# An antibody Fv against a DUF1902 domain-containing protein

The surface covered by this antibody Fv, on a DUF1902 domain-containing protein from Pseudomonadota, combined a helical stretch of charged and aliphatic side chains with neighboring strands and loops. All structures and binding outcomes described here were computed, not measured.

Target sequence: MPTGKMIHVKAIWDDEANVWVAESDDIPGLITEASGWERLMEKLRVLIPELLEANGMLEEGTESEIPFHLLGERRETIHYRAA

Starting design: VH: QVQLVQSGAEVKKPGASVKVSCKAFGYTFTFHDIHWVRQAPGQGLEWVGWINPDNGKTNYAQKFQGRVTMTRDTSISTAYMELSRLRSDDTAVYYCARALSGIGMLTIWGQGTMVTVSS VL: DIQMTQSPSSVSASVGDRVTIACRASESIGNRLNWYQQRPGKAPQLLIYAASYVASGVPSRFSGSGSGTDFTLTINSLQPEDFATYYCQQGNFKTSTFGGGTKLEIK

Predicted complex (target, then binder):
Amino acid sequence: MPTGKMIHVKAIWDDEANVWVAESDDIPGLITEASGWERLMEKLRVLIPELLEANGMLEEGTESEIPFHLLGERRETIHYRAA
Amino acid sequence: QVQLVQSGAEVKKPGASVKVSCKAFGYTFTFHDIHWVRQAPGQGLEWVGWINPDNGKTNYAQKFQGRVTMTRDTSISTAYMELSRLRSDDTAVYYCARALSGIGMLTIWGQGTMVTVSS
Amino acid sequence: DIQMTQSPSSVSASVGDRVTIACRASESIGNRLNWYQQRPGKAPQLLIYAASYVASGVPSRFSGSGSGTDFTLTINSLQPEDFATYYCQQGNFKTSTFGGGTKLEIK
């Protein structure tokens, strides 16, 4: 992983499962879910380094900062009746 | 250092239930789904289901719906799989495995638990 | 549930051979396909994930390809330790399915 390269993660709300589902084209194999945004962030902080290591993209014993961008998309319908 | 340790072998009669445990070590238990996979003697791998230890949500293969229950106890980092109304074709080694990703990258496996169902 | 069909069910080969193993999904699964190696009496080990990415510590003679419904595992220049059973696995965050397995035997 190039130093300073932003990792892009996209999360889409799954109405059936009532969770955010997160994936990334920058991290092969990353797909995870959480019912809340902050919990999703907590999981991603653990999973991103683990997957980068599994991909051979992190060297053991080195300290690094791993910037990432999480963009969420949720579509909702408001059912409204005017009085 | 990351490992899954399962309970010991079980011998059961048809109609009984079995509960297999899977204790996790060396990682944050609630952050990774636990999958259960079985293998009958001389046969292939068969996915049974998963549990999300954070919220207890489960999904089961259709074949096992109504007979399997997966639970966890986060205070002791342990997942459980209970299979009821056992029959002889449930004889298999049952594995727990930690998924690294939602696509089921099963990188850490328990040692397996032999469950034998015989009359 | 998604069906996964592996072929062949068994193959005989010699050390040094190139072997390919196929896996077909009953519907498109994008790249959500993993490959595992299982030696007798042992738990499976992940080889390939997301169709084509080689897991850490796996020899470079293993490679994967495909997307959609058709996937291939290739083992170049077989070694004695490669004689084992191989499984494909599809997975989304909801369900998973293994293929029936391919037993690779020494000729």

HC and LC mark residues of the binder's heavy and light chains, numbered sequentially along each chain. Each design was made from, and compared with, the best one so far, called the incumbent.

## CDR-H3 and the light-chain loops

Consider glutamine in place of HC Ser101 with asparagine in place of LC Ser56, which greatly worsened predicted binding. HC Ser101, in CDR-H3, had hydrogen-bonded to the backbone of target Gly29 and Ile31, while LC Ser56, in CDR-L2, had shared a backbone hydrogen bond with target Ala54. The new design could not be placed reliably on the target. Glutamine may have been too long for the serine's niche, but neither change was tested alone.

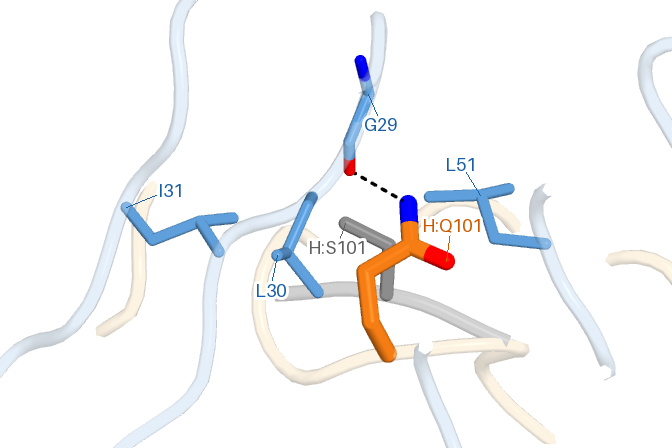
Glutamine (orange) in place of HC Ser101 (gray), with target Gly29, Leu30, Ile31 and Leu51 in blue. The close-ups each come from a single predicted structure, whose polar contacts are dashed; only those that persist from model to model count as bonds in the text.

With leucine in place of LC Phe93, the Fv was predicted to bind more strongly, and this design became the incumbent. The CDR-L3 phenylalanine had rested on target Val21 and Glu33, whereas leucine lay against Val21 and Ile31, plausibly a good aliphatic match. A close approach between the negative charges of HC Asp33 and target Glu33 also disappeared, which may have helped, although hydrogen bonds from HC Asn52 and HC Lys57 went too.

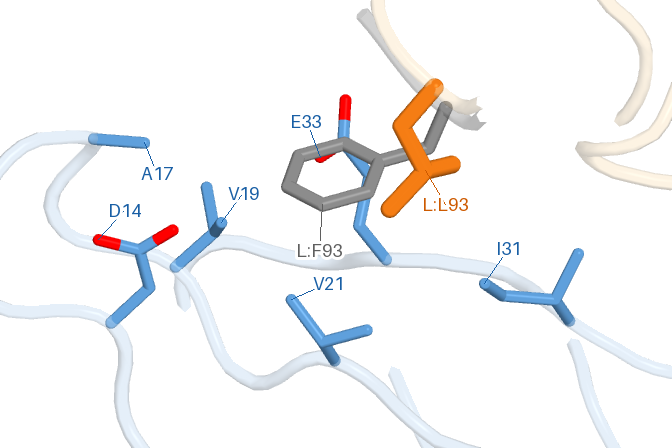
Leucine in place of LC Phe93, near target Val21, Ile31 and Glu33.

For predicted binding, tyrosine in place of HC Ser101 with phenylalanine in place of LC Ala50 was highly detrimental. In the incumbent, the serine hydrogen-bonded to the backbone of target Gly29, a residue that the CDR-L2 alanine only grazed. No dependable model of the new complex emerged, so crowding by either ring remained a conjecture.

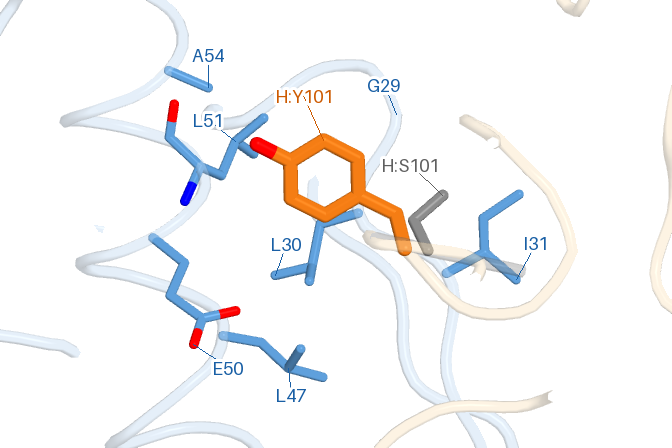
Tyrosine in place of HC Ser101, near target Gly29, Ile31 and Leu51.

## CDR-H2, CDR-H3 and the target's strands

Consider tyrosine in place of HC Asp54, which left predicted binding about the same and was not kept. The CDR-H2 aspartate had formed a salt bridge with target Arg39, and the tyrosine leaned against that arginine instead. HC Thr30 lost its hydrogen bond to the arginine, while LC Leu93 gained contact with target Glu33. Aromatic rings often pair well with arginine, so gains and losses may have balanced.

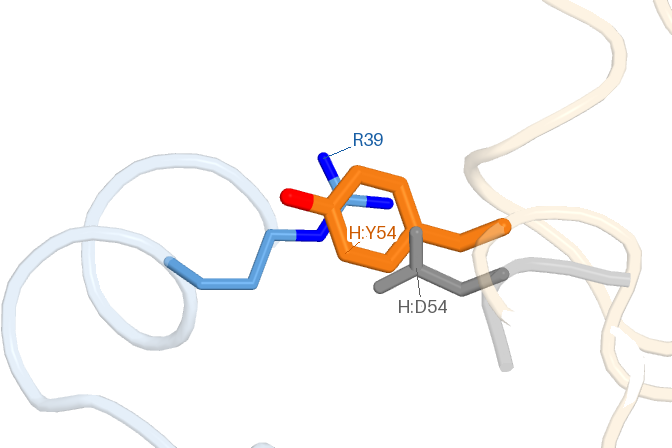
Tyrosine in place of HC Asp54, beside target Arg39.

Following changes to threonine in place of HC Asp54 and lysine in place of LC Leu93, modelled binding was far weaker. The old residues had supplied the salt bridge to target Arg39 and nonpolar contact with target Val21 and Ile31. The new arrangement was too uncertain to read. Threonine cannot form a salt bridge and lysine brings charge to a greasy patch, so either could have contributed.

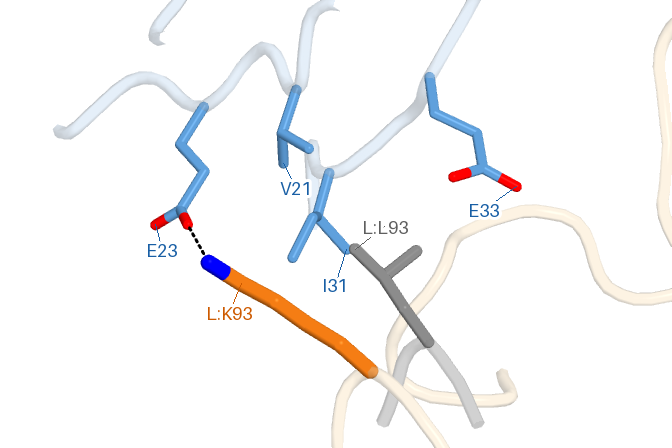
Lysine in place of LC Leu93, near target Val21, Glu23, Ile31 and Glu33.

For binding to the target, tyrosine in place of HC Gly102 was predicted to be detrimental. The backbone hydrogen bond between this CDR-H3 position and target Ile31 survived, and the ring added contact with target Ile31, Thr32 and Glu33. These contacts did not explain the decline. Perhaps the loop needed glycine's conformational freedom to lie comfortably along the strand.

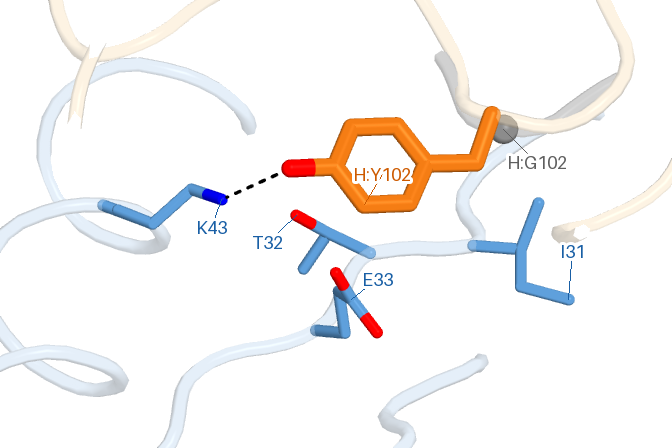
Tyrosine in place of HC Gly102, near target Ile31, Thr32 and Glu33.

## CDR-H1 on the helix and CDR-L3 on the strands

Consider glutamate in place of HC Phe31, which worsened computed binding. The CDR-H1 ring had spread across target Arg39, Glu42, Lys43 and Val46, but glutamate touched only the valine, and HC Thr30 lost its hydrogen bond to target Arg39. Despite its charges, this patch seemed to reward nonpolar contact, which the carbon stems of long charged residues can provide.

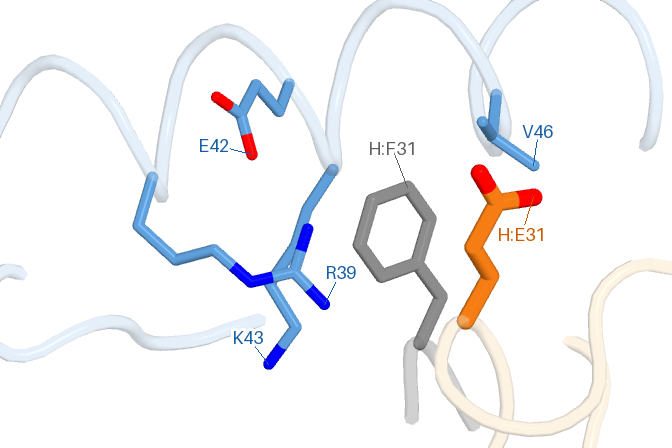
Glutamate in place of HC Phe31, near target Arg39, Glu42, Lys43 and Val46.

With lysine in place of HC His32, the Fv was expected to bind more weakly. The CDR-H1 histidine's hydrogen bond to target Glu50 became a salt bridge, which by itself would not suggest a loss. The cost of immobilizing a flexible lysine and stripping away its water may have outweighed the attraction.

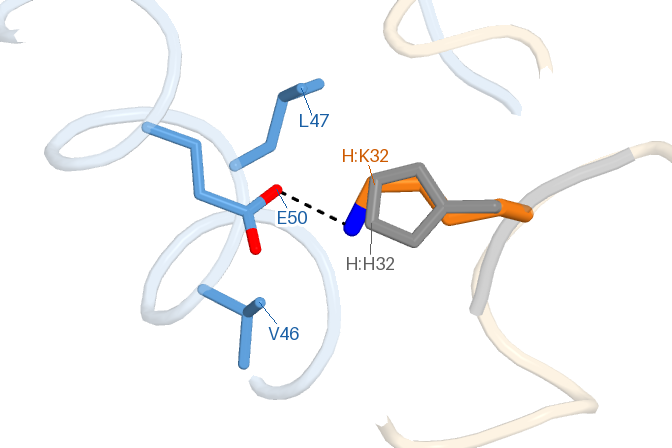
Lysine in place of HC His32, near target Val46, Leu47 and Glu50.

For predicted binding, tryptophan in place of LC Leu93 was roughly neutral, and leucine stayed. The larger side chain kept contact with target Val21 and Ile31 and also reached Asp14, Ala17, Val19 and Glu33. HC Asn52 gained a hydrogen bond to target Glu33 and LC Lys94 a salt bridge to target Asp14, while HC Thr30 lost its bond to target Arg39. A wider footprint thus brought no clear advantage.

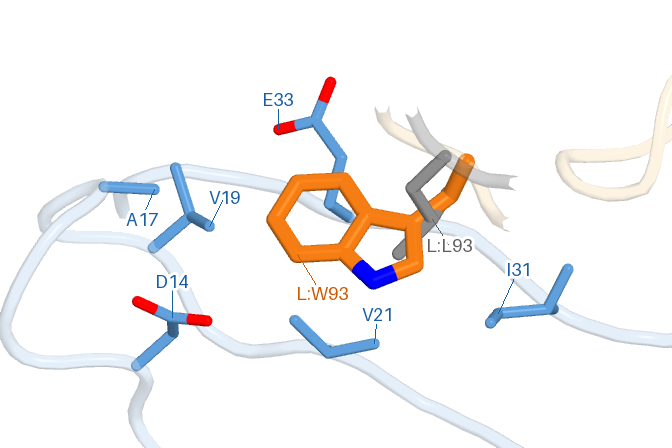
Tryptophan in place of LC Leu93, near target Asp14, Val19, Val21 and Ile31.

Consider phenylalanine in place of HC Gly102 with tryptophan in place of LC Arg32, which weakened modelled binding. Phenylalanine retained the backbone bond to target Ile31 and settled against that residue and Glu33. In CDR-L1, the arginine had lacked a steady partner, and tryptophan merely brushed target Ile31. LC Leu93 also lost contact with target Val21. The result echoed tyrosine at HC 102, although the blame could not be divided.

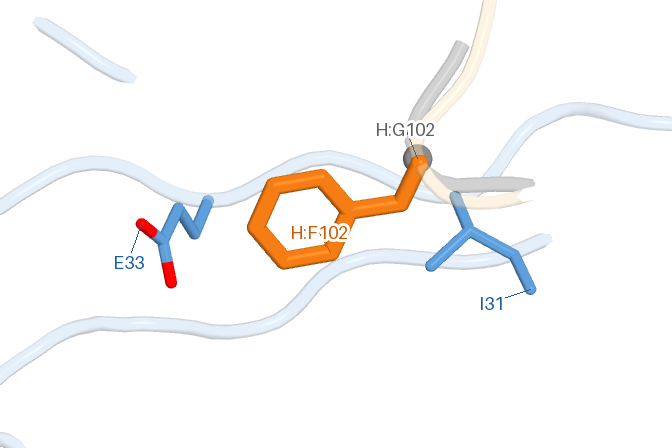
Phenylalanine in place of HC Gly102, near target Ile31 and Glu33.

Following a change to methionine in place of HC Phe31, predicted binding was stronger, and methionine joined LC Leu93 in the incumbent. It covered the same target residues as the ring had: Arg39, Glu42, Lys43 and Val46. The contacts therefore left the gain unexplained, though a flexible nonpolar chain may have followed the helix surface more closely.

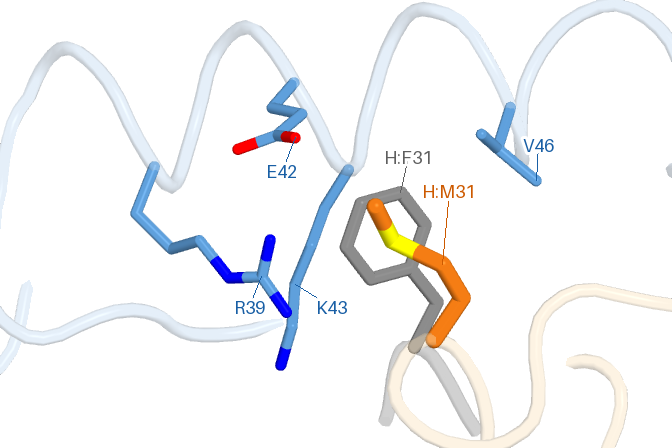
Methionine in place of HC Phe31, near target Arg39, Glu42, Lys43 and Val46.

## The ends of the helical patch and the adjoining loop

For computed binding, tyrosine in place of HC Asp54 with asparagine in place of LC Tyr49 was beneficial, and both were carried forward. HC Tyr54 again exchanged the salt bridge for close contact with target Arg39. In the framework, LC Asn49 kept a hydrogen bond to target Asn55 but gave up the ring's packing against that residue and Pro28.

Elsewhere, HC Thr30 gained a backbone hydrogen bond to target Arg39, HC Met105 reached target Gly29 and LC Leu93 reached target Thr32, while HC Leu100 left target Glu50. HC Tyr54 had been neutral in an earlier incumbent, but LC Asn49 was never tried alone, so the credit belonged to the pair.

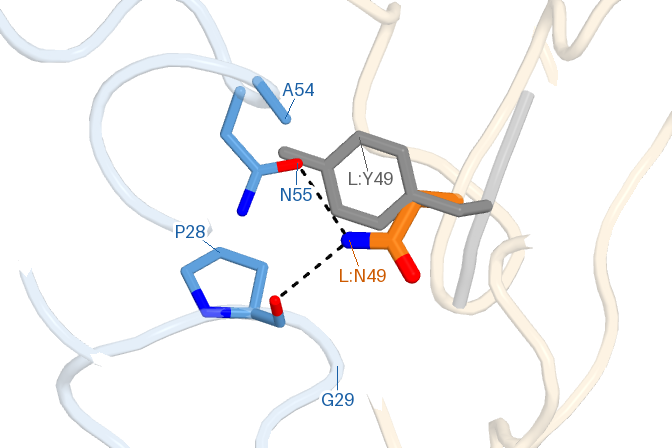
Asparagine in place of LC Tyr49, near target Pro28 and Asn55.

Consider valine in place of HC Ser101, which sharply worsened predicted binding. The hydrogen bonds to the backbone of target Gly29 and Ile31 gave way to nonpolar contact with target Leu30 and Leu51. A new salt bridge between LC Arg32 and target Glu23 did not compensate. Lacking a hydroxyl, valine probably left polar backbone groups on the target without a partner.

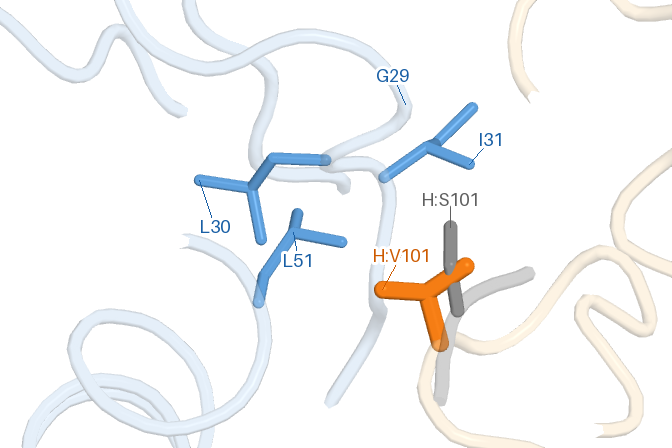
Valine in place of HC Ser101, near target Gly29, Leu30, Ile31 and Leu51.

With glutamate in place of HC Gly102 and aspartate in place of LC Asn49, the Fv was predicted to bind more weakly. Glutamate preserved the backbone bond to target Ile31 and lay along the strand, but brought its negative charge close to target Glu33. Aspartate lost the hydrogen bond to target Asn55 and only skimmed the surface. Repulsion, the missing bond or both could have been responsible.

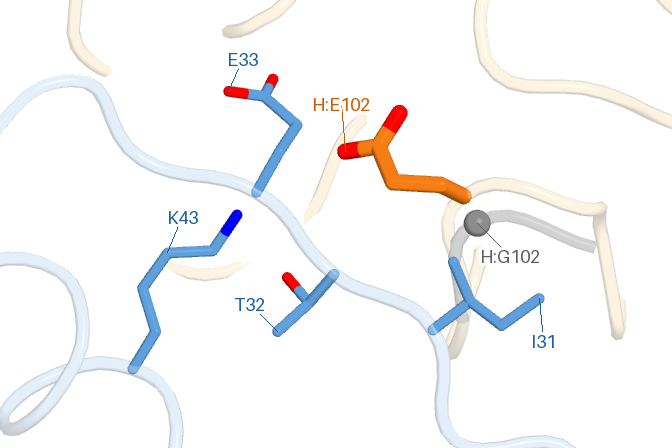
Glutamate in place of HC Gly102, near target Ile31, Thr32 and Glu33.

For modelled binding, glutamate in place of HC Met31 with phenylalanine in place of LC Leu93 was severely detrimental. Of methionine's partners on the helix, glutamate retained only target Val46. Phenylalanine extended to target Asp14, Ala17 and Val19 but left Thr32, and HC Ile103 lost contact with target Ile31. Each incoming residue had fared worse in an earlier single comparison, so both plausibly contributed.

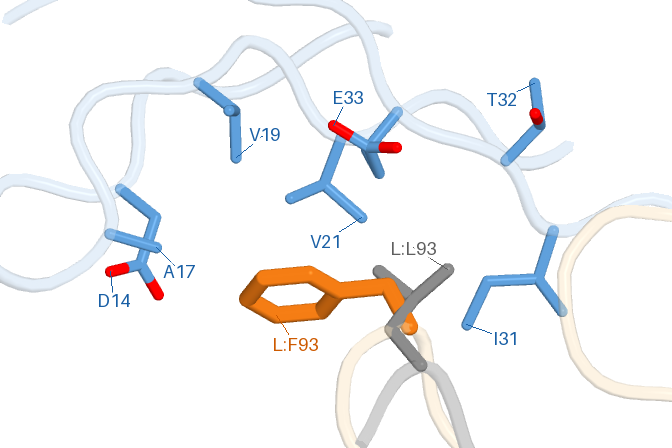
Phenylalanine in place of LC Leu93, near target Val19, Val21, Ile31 and Glu33.

## Neighboring contacts of CDR-H2 and CDR-H3

Consider tyrosine in place of HC Asn52, which reduced predicted binding. The CDR-H2 asparagine had hardly reached target Glu33, whereas tyrosine hydrogen-bonded to target Arg39 and rested on Lys43. HC Lys57 also gained a salt bridge with target Glu33. However, HC Ser101 lost its bond to the backbone of target Ile31, and HC Met105 left target Gly29, suggesting that the gains came at the expense of CDR-H3.

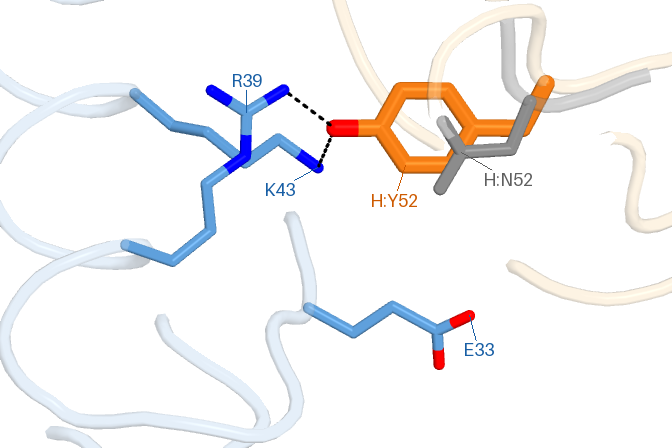
Tyrosine in place of HC Asn52, near target Glu33, Arg39 and Lys43.

Following a change to isoleucine in place of HC Tyr54, computed binding was weaker. Isoleucine still lay against target Arg39, but HC Thr30 lost its backbone bond to that arginine and HC Ser101 its bond to target Ile31. Offering neither an aromatic face nor a negative charge, isoleucine may have been a poorer partner for arginine.

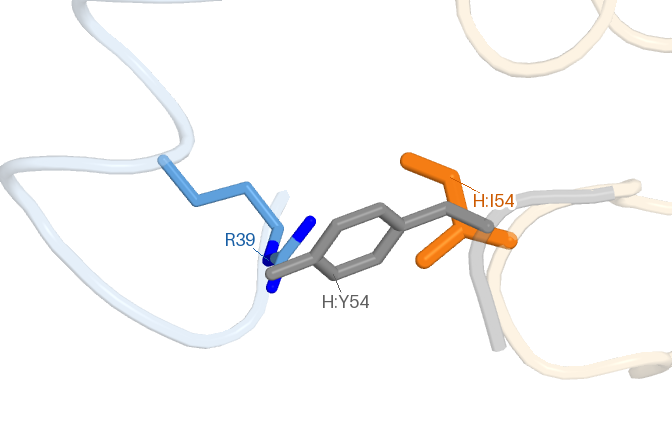
Isoleucine in place of HC Tyr54, beside target Arg39.

For binding to the target, leucine in place of HC Ser101 was predicted to be highly detrimental. Leucine nestled among target Gly29, Leu30, Leu47 and Leu51, but the serine's hydrogen bonds vanished. HC Met105 also lost contact with target Gly29, and LC Leu93 with target Glu33. As with valine, hydrophobic contact apparently could not replace a small hydroxyl bonded to the target's backbone.

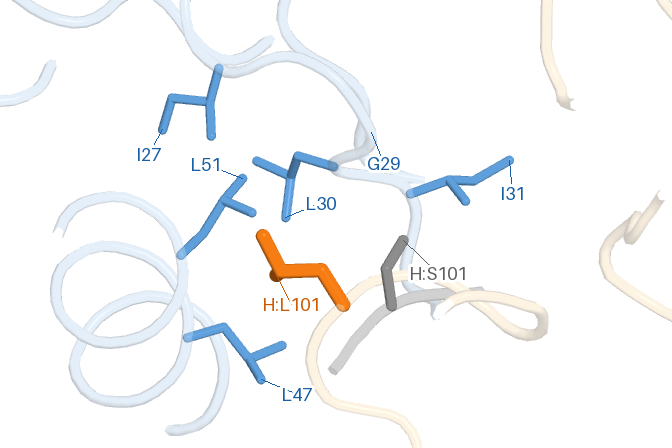
Leucine in place of HC Ser101, near target Gly29, Leu30, Leu47 and Leu51.

## The whole interface

The best design of the series carried HC Met31, HC Tyr54, LC Asn49 and LC Leu93. Its interface was modelled with confidence, and its predicted binding was far better than that of the starting design.

Final design: VH: QVQLVQSGAEVKKPGASVKVSCKAFGYTFTMHDIHWVRQAPGQGLEWVGWINPYNGKTNYAQKFQGRVTMTRDTSISTAYMELSRLRSDDTAVYYCARALSGIGMLTIWGQGTMVTVSS VL: DIQMTQSPSSVSASVGDRVTIACRASESIGNRLNWYQQRPGKAPQLLINAASYVASGVPSRFSGSGSGTDFTLTINSLQPEDFATYYCQQGNLKTSTFGGGTKLEIK

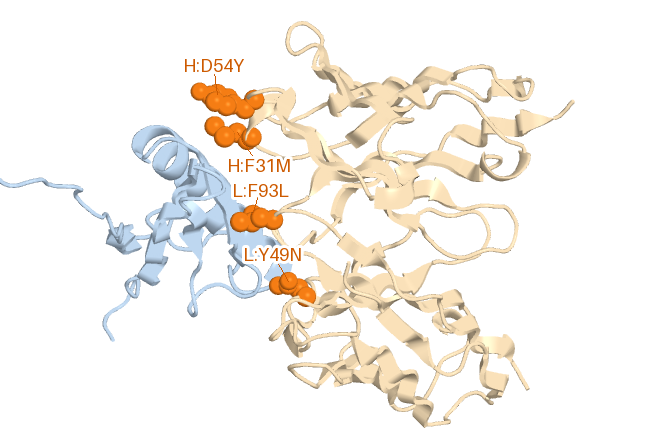
The whole final complex, with the target in pale blue, the binder in pale orange and the side chains that differ from the start as orange spheres.

The predictions favored a binder whose CDR-H3 hydrogen-bonded to the target's backbone at Gly29 and Ile31, using serine at HC 101 and glycine at HC 102, with the hydrophobic HC Leu100, Ile103 and Met105 around them. Every design that replaced the serine fared far worse, and every one that replaced the glycine fared worse.

Along the helix, they favored a flexible nonpolar side chain at HC 31 and histidine over lysine at HC 32, facing target Glu50. Target Arg39 accepted aspartate or tyrosine at HC 54, and the best combination paired that tyrosine with a neutral, hydrogen-bonding asparagine at LC 49. Over target Val21 and Ile31, leucine at LC 93 sufficed, with tryptophan about equal.

The predictions argued against larger residues at HC 101 and 102, glutamate at HC 31, tyrosine at HC 52 and isoleucine at HC 54, and above all against gaining side-chain contact at the cost of CDR-H3's hydrogen bonds to the target's backbone.